Designing a nanobody against an archaeal NUDIX protein

How does a binder grip a surface where leucines and prolines lie among charged side chains and exposed backbone? Covering nonpolar groups is usually favorable, but polar groups that lose their water need new partners. That is the problem posed by this site on a NUDIX domain-containing protein from Archaea.

Target sequence: MKFPTYPIPAVAAVIEEQGQVLLVKRGVEPSKGRWSLPGGKIELGEPFKVALQREIREELQVEIEVQNLYAVKEYIEHDEDGAIKWHYIILDFRCKLLSGPPTASSDALEVTWVRPEDLIEMRLTRTTRELLKDKFPS

Starting nanobody: QVQLVETGGGLVQAGGSLRLSCATSGFTISDAFGGWYRQAPGKERELVASINTDGNTYYADSVKGRFTISRDNAKNTISLEMNSLKPDDTAVYYCNIFLPRPGGKDNWGQGTQVTVSS

Backbone model:
């Protein structure tokens, strides 16, 4: 059998302004239609800060400065038979927004700024909800 | 009512300089990002330079080293100093003011023509 299962490395941006964080509504699987931090997969040979800048340009049409690592997240999903469907390791970086306005495009359906009180009513990805409940950026 | 008025455009010879100014009224720019975009005929609008609330700047590669964006909070203006102008810099230049928060305003000026002749 030549179908190895291995984790997919990804990056995401924690972009905070005046106590609010920027989220996108996912347009692709996994968790299509849920809100998450903007970001995406690292391509082979791509340094992860470069990957994050590229993903943010594609999804939001803005420039960022990638700063320090904020968190590491893991997303694992099984199918009905117990086989691995998705496995991501996600490096969340604090980022400084350098331009605007953020404009949803590519794999992002919508974009919005959220305050901590907004989280209750939003359909967030599980990993994004857990992160922002544990440590909301300020 | 928020208004953005660009001034300083015009015709200039290659190698020359211009200073664009964006006067804002109806709002305080210290909490906003300022940006200059340009659009040449038949092309998409592109970001030229931006300055965020912390004063950090961004420049497109095509203008880096030649253009300088600045903000004057006391005058409520965003400016673009353009040096060593090239014919490829010919475009309509637009000022943008953006509040990075929910309900924040995204405002554009009417544009000012910059024409660089060889």
């Amino acid at each position: 059998m030549k179908f190895p299962t291995y984790p997919i490395p990804a990056v995401a941006a924690v972009i905070e302004e005046q106590g609010q964080v920027l989220l996108v509504k996912r347009g692709v699987e996994p968790s299509k239609g849920r809100w998450s931090l903007p970001g995406g997969k690292i391509e082979l040979g791509e340094p992860f800060k470069v990957a994050l800048q590229r993903e943010i340009r594609e999804e939001l049409q803005v420039e960022i400065e990638v700063q320090n690592l904020y968190a590491v997240k893991e997303y694992i999903e099984h199918d009905e038979d117990g086989a691995i469907k998705w496995h991501y390791i996600i490096l969340d970086f604090r980022c400084k927004l350098l331009s605007g306005p953020p404009t949803a495009s590519s794999d992002a359906l919508e974009v919005t700024w959220v305050r901590p009180e907004d989280l209750i009513e939003m359909r967030l990805t599980r990993t994004t909800r857990e992160l922002l409940k544990d440590k909301f950026p300020s | 009512q928020v208004q953005l008025v660009e001034t300083g455009g015009g015709l200039v010879q290659a190698g020359g300089s211009l200073r664009l100014s964006c006067a804002t009224s109806g709002f305080t720019i210290s909490d906003a990002f300022g940006g200059w975009y340009r659009q040449a005929p038949g092309k998409e609008r592109e970001l030229v330079a931006s300055i965020n609330t912390d004063g950090n700047t961004y420049y497109a590669d095509s203008v880096k080293g030649r253009f300088t964006i600045s903000r004057d909070n006391a005058k409520n203006t965003i400016s673009l100093e353009m040096n060593s102008l090239k014919p490829d810099d010919t475009a309509v230049y637009y000022c943008n003011i953006f509040l990075p928060r929910p309900g924040g305003k995204d405002n554009w000026g009417q544009g000012t023509q910059v024409t660089v002749s060889s």

All structures and binding outcomes here are computer predictions, not measurements. Residues are numbered sequentially along each chain, without an antibody numbering scheme. Replacements are always in the nanobody, and each trial is compared with the parent, the best design so far.

Q: Y58 in CDR2 rests against target E63 and L98, and D106 in CDR3 against target P101. What do Y58→K and D106→R do?

A: The variant ranks far lower, with no reliable binding position. Lysine might seem to suit target E63, but losing the ring over L98 may cost more.

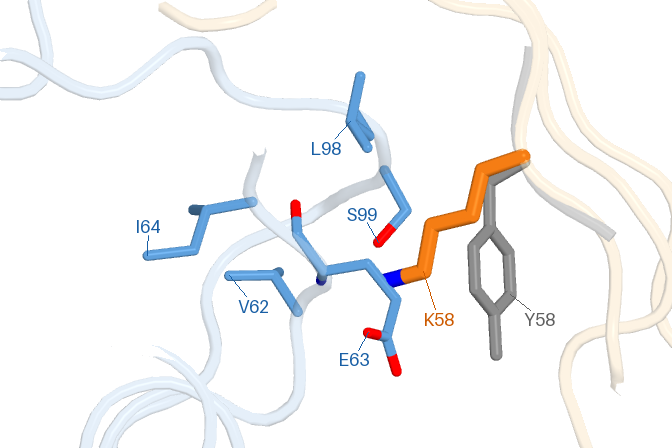
Y58→K near target E63 and L98, with the old side chain gray, the new one orange and target residues blue. Dashes in these pictures mark polar contacts in a single prediction; the text counts only contacts that most of the models share.

Q: D31 in CDR1 grazes target Q18, while D54 in CDR2 forms a salt bridge with target K96. How do D31→N and D54→E fare?

A: They are expected to reduce affinity sharply. No dependable complex emerges, and the parent's contacts do not explain why such mild changes cost so much.

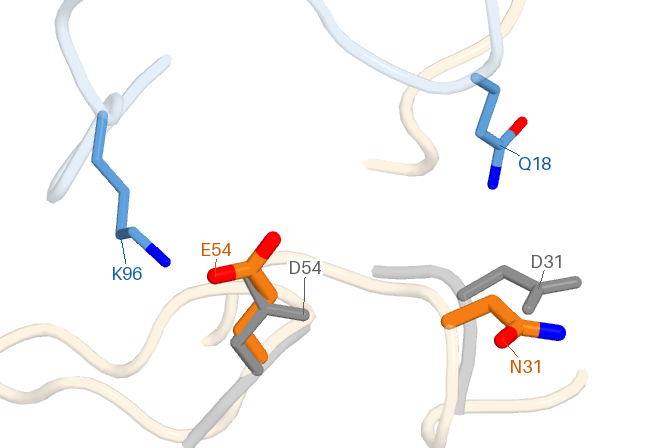
D31→N and D54→E with target Q18 and K96.

Q: F33 in CDR1 covers target E17, L97, L98 and S99, and F98 in CDR3 covers target G100, P101 and P102. What about F33→W with F98→I?

A: This design falls far below the parent, its placement uncertain. Tryptophan may crowd the loop, or isoleucine may cover prolines less well than a flat ring.

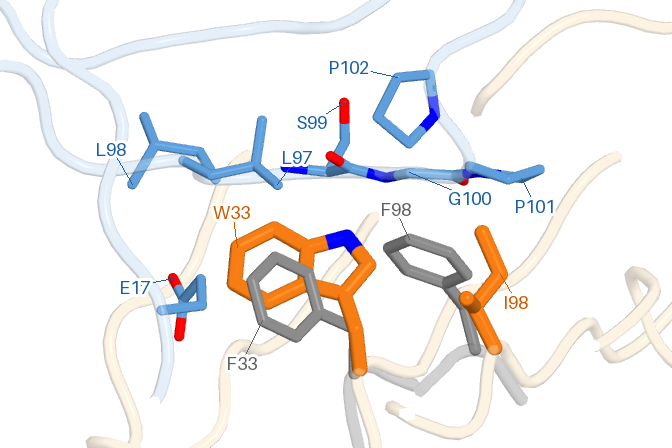
F33→W and F98→I along target L97 to P102.

Q: T53 in CDR2 brushes target E17, and P100 in CDR3 sits against it. What follows from T53→S and P100→L?

A: Predicted affinity drops steeply. Without a trustworthy complex the cause is unclear, though leucine may be too long here.

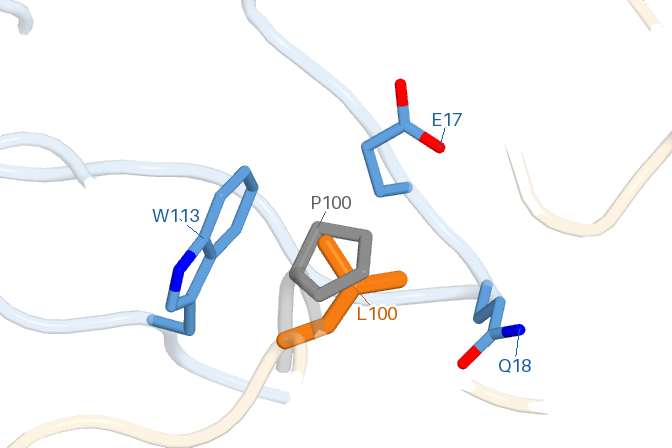
P100→L near target E17, Q18 and W113.

Q: N96 in CDR3 just reaches target G100, beside the stretch that binder F98 covers. Where do N96→W and F98→S lead?

A: To a much lower rank and no settled binding mode. A ring at binder position 96 apparently does not make up for the one removed at 98.

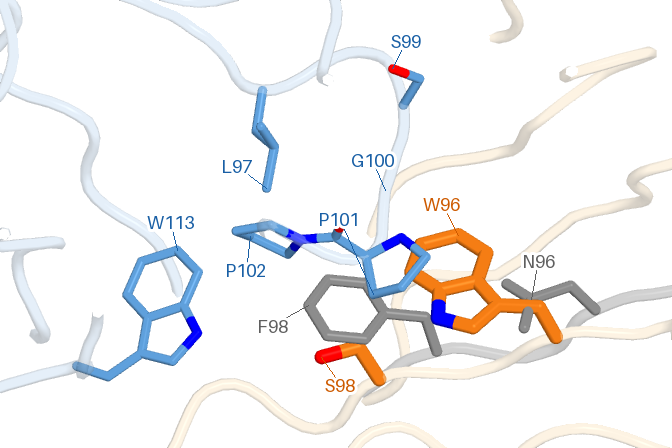
N96→W and F98→S around target G100, P101 and P102.

Q: Binder P100 meets target E17, and binder P102 lies against target Q20 and W113. What happens with P100→N and P102→R?

A: The pair is expected to reduce affinity greatly, and the docking is uncertain. Removing both prolines may loosen CDR3, though either replacement alone could be responsible.

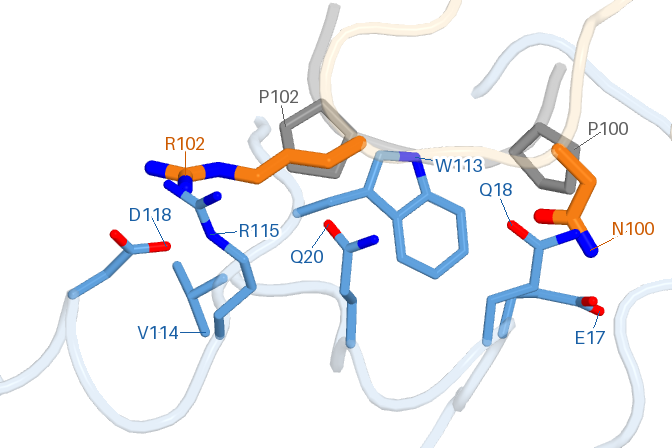
P100→N and P102→R near target E17, Q20, W113 and D118.

Q: The rings of binder F33 and Y58 both touch target L98. How do F33→D and Y58→R compare?

A: They rank far lower, without a credible complex. Charges are probably poor covers for leucine, and aspartate may also repel target E17.

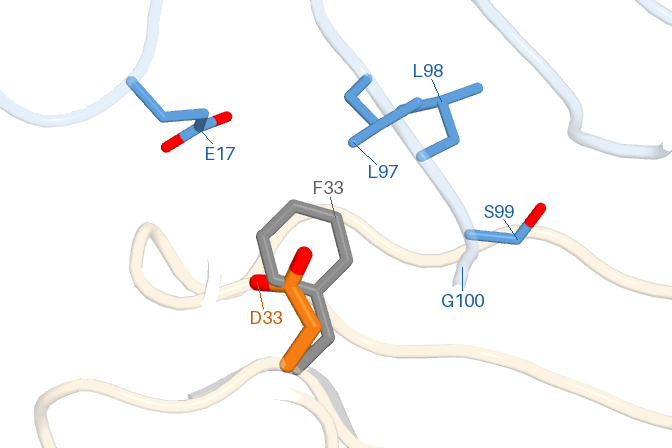
F33→D beside target E17, L97, L98 and S99.

Q: S50 in CDR2 touches target S99 and hydrogen-bonds to the backbone of target L98, while binder P100 meets target E17. What do S50→G and P100→I bring?

A: A large expected loss of affinity, with no clear placement. Glycine lacks the bonding hydroxyl, which may matter, but isoleucine's share is unknown.

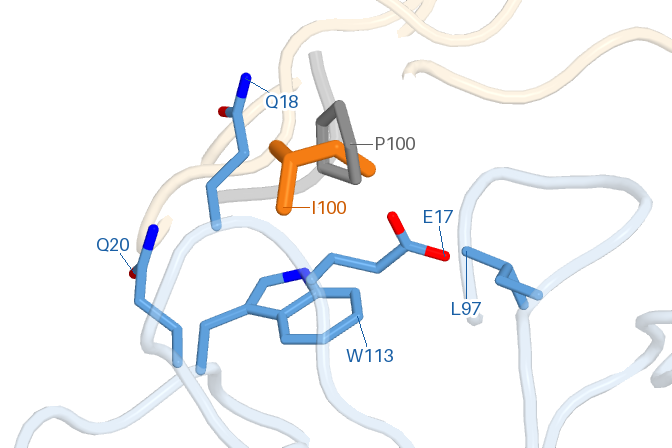
P100→I near target E17, Q20 and W113.

Q: Binder F33 spans target E17 and L97 to S99, and N56 in CDR2 skims target K96 and L98. How about F33→L with N56→Y?

A: Again the rank is far lower and the complex unresolved. Nonpolar character may not suffice at binder position 33, or the added tyrosine may not fit.

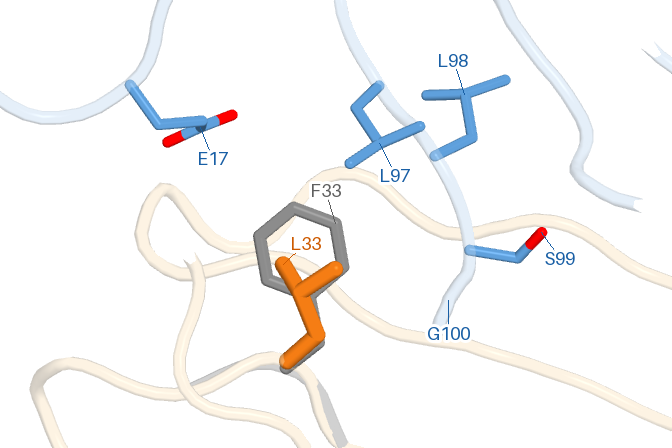
F33→L beside target E17, L97, L98 and S99.

Q: G34 in CDR1 has no consistent target contact, and binder P100 touches target E17. What comes of G34→A and P100→V?

A: The pair is expected to enhance affinity and becomes the parent. A34 still makes no consistent contact. V100 touches target E17 and W113, and its backbone hydrogen-bonds to target Q20. Unlike proline, valine has a backbone NH, which may allow this bond, although alanine could also contribute.

The interface shifts too. Binder Y37 and L47 now press against target S99, and binder T53 hydrogen-bonds to target E17. Binder N52 loses its bond to the target L97 backbone, D54 its bridge to target K96, and Y58 its contact with target E63.

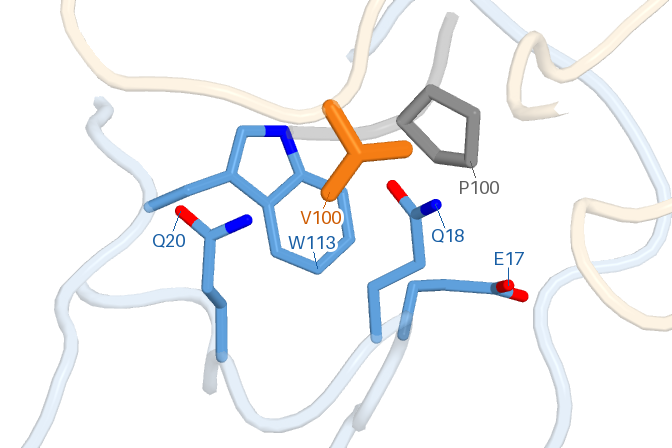
P100→V with target E17, Q20 and W113.

Q: Binder Y58 now touches target L98, and binder F98 still covers target G100 to P102. What is the effect of Y58→F and F98→D?

A: The variant ranks far lower and cannot be placed reliably. Phenylalanine keeps a ring at 58, so the charge facing the target's prolines is the likelier cause.

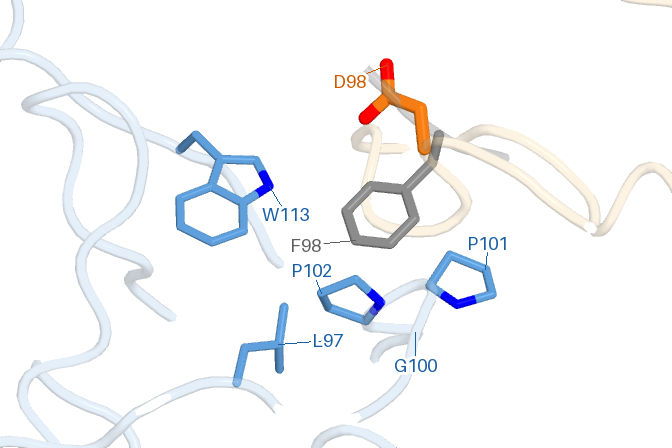
F98→D near target G100, P101 and P102.

Q: Binder D31 grazes target Q18, and binder N96 now rests against target P101. What do D31→N and N96→M change?

A: They are expected to reduce affinity. N31 gains a hydrogen bond to target Q18, but M96 only brushes target G100. Framework Y37 and W108 lose contact with target S99 and P101 respectively, and binder D54 nears the like-charged target E17. These costs plausibly outweigh the new bond.

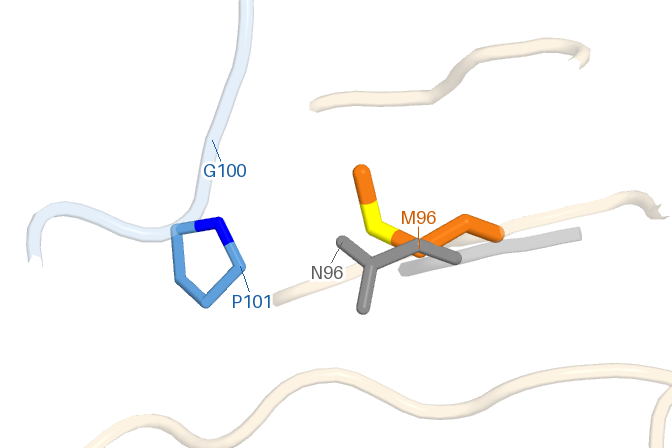
N96→M beside target G100 and P101.

Q: Binder P102 leans on target W113, and binder D106 on target P101. How do P102→R and D106→S fare?

A: The design ranks higher and becomes the parent. R102 forms salt bridges with D118 and E121 in a target helix, while S106 keeps the contact with target P101. Charge pairing is the likely gain, though serine may help. The same arginine ranked poorly alongside P100→N, so its value seems to depend on its surroundings.

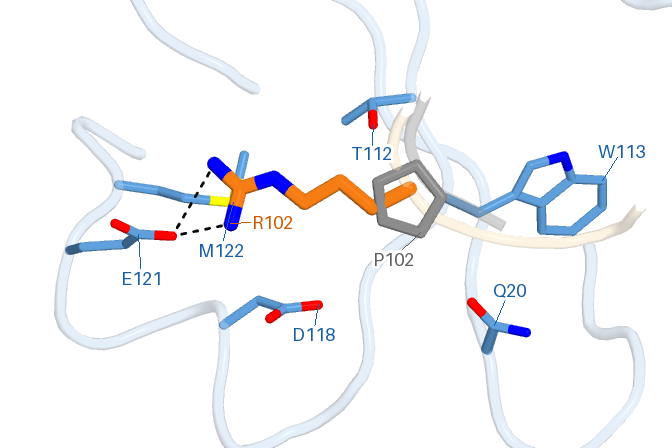
P102→R with target W113, D118 and E121.

Q: Binder S50 bonds to the target L98 backbone, and binder V100 engages target E17, Q20 and W113. What about S50→T and V100→L?

A: Predicted affinity falls sharply. Both new residues keep those contacts, and binder F98 even reaches target W113. However, binder F33 leaves target L98, and binder R102 loses its salt bridges. The added bulk may shift the fit enough to break distant contacts.

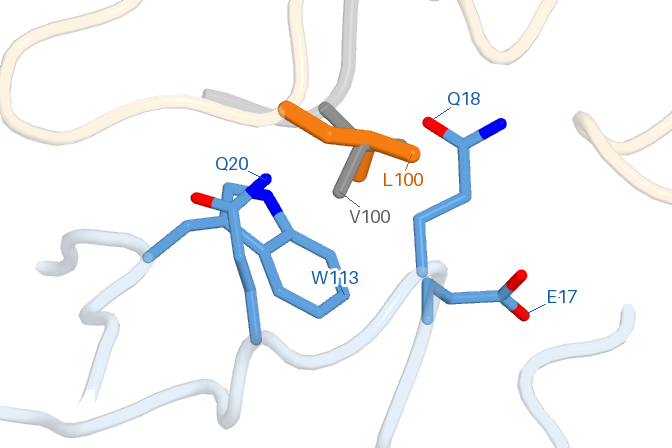
V100→L near target E17, Q20 and W113.

Q: Binder D31 lightly touches target Q18, and binder Y58 lies against target L98. What results from D31→N and Y58→M?

A: This one ranks lower. N31 and M58 touch the same partners, so the contacts offer no explanation. Flexible methionine may cover leucine less well than a ring.

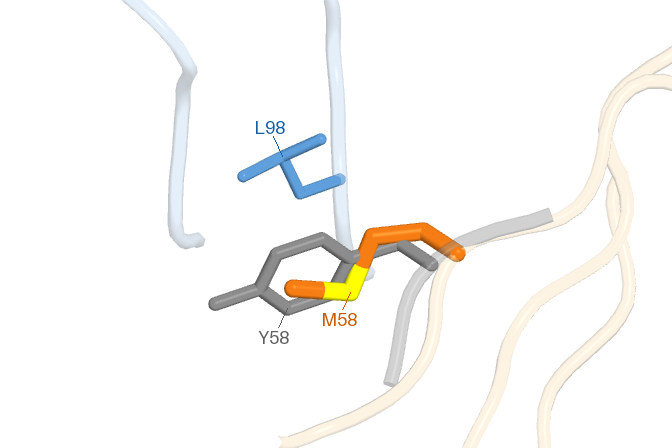
Y58→M beside target L98.

Q: Binder F33 now covers target L97 to S99, and binder F98 covers target L97 and G100 to P102. How do F33→W and F98→I perform in this parent?

A: They are expected to reduce affinity greatly, again leaving no dependable complex. At least one phenylalanine seems hard to replace.

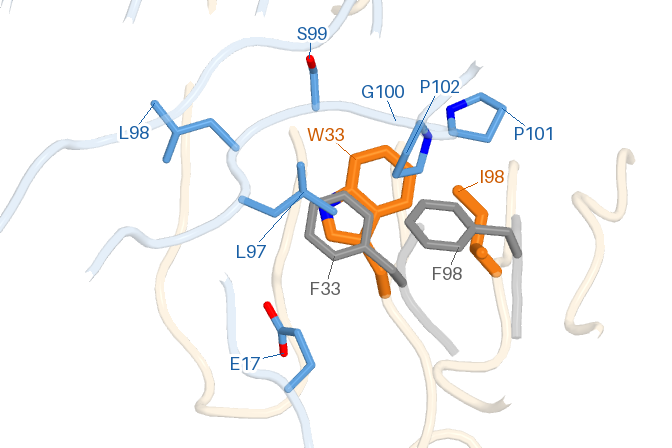
F33→W and F98→I along target L97 to P102.

The best design carries G34→A, P100→V, P102→R and D106→S. It ranks far higher than the start, and its interface is predicted with confidence.

Final nanobody: QVQLVETGGGLVQAGGSLRLSCATSGFTISDAFAGWYRQAPGKERELVASINTDGNTYYADSVKGRFTISRDNAKNTISLEMNSLKPDDTAVYYCNIFLVRRGGKSNWGQGTQVTVSS

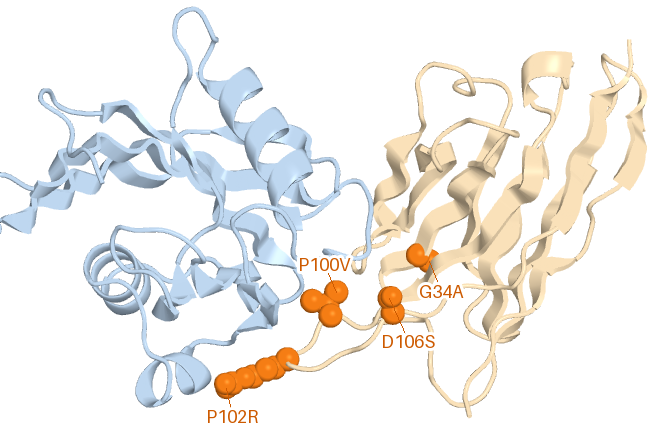
The final complex, with the target pale blue, the binder pale orange and side chains that differ from the start as orange spheres.

What does this target want? Replacements came in pairs, so single-position lessons are inferences. The predictions favor aromatic cover for the target's L97 to P102 stretch, from binder F33, Y58 and F98, supported by framework Y37, L47 and W108. They favor small polar side chains around it: binder S50 bonding to the target L98 backbone, T53 to target E17, and N96 and S106 beside target P101. Binder position 100 suits compact valine, with its backbone bonding to target Q20, and position 102 then suits arginine facing target D118 and E121.

The predictions argue against charges in place of the central rings, reshaping both phenylalanines, and extra bulk at binder positions 50, 96 and 100. They also caution that a new local contact may not repay those lost elsewhere.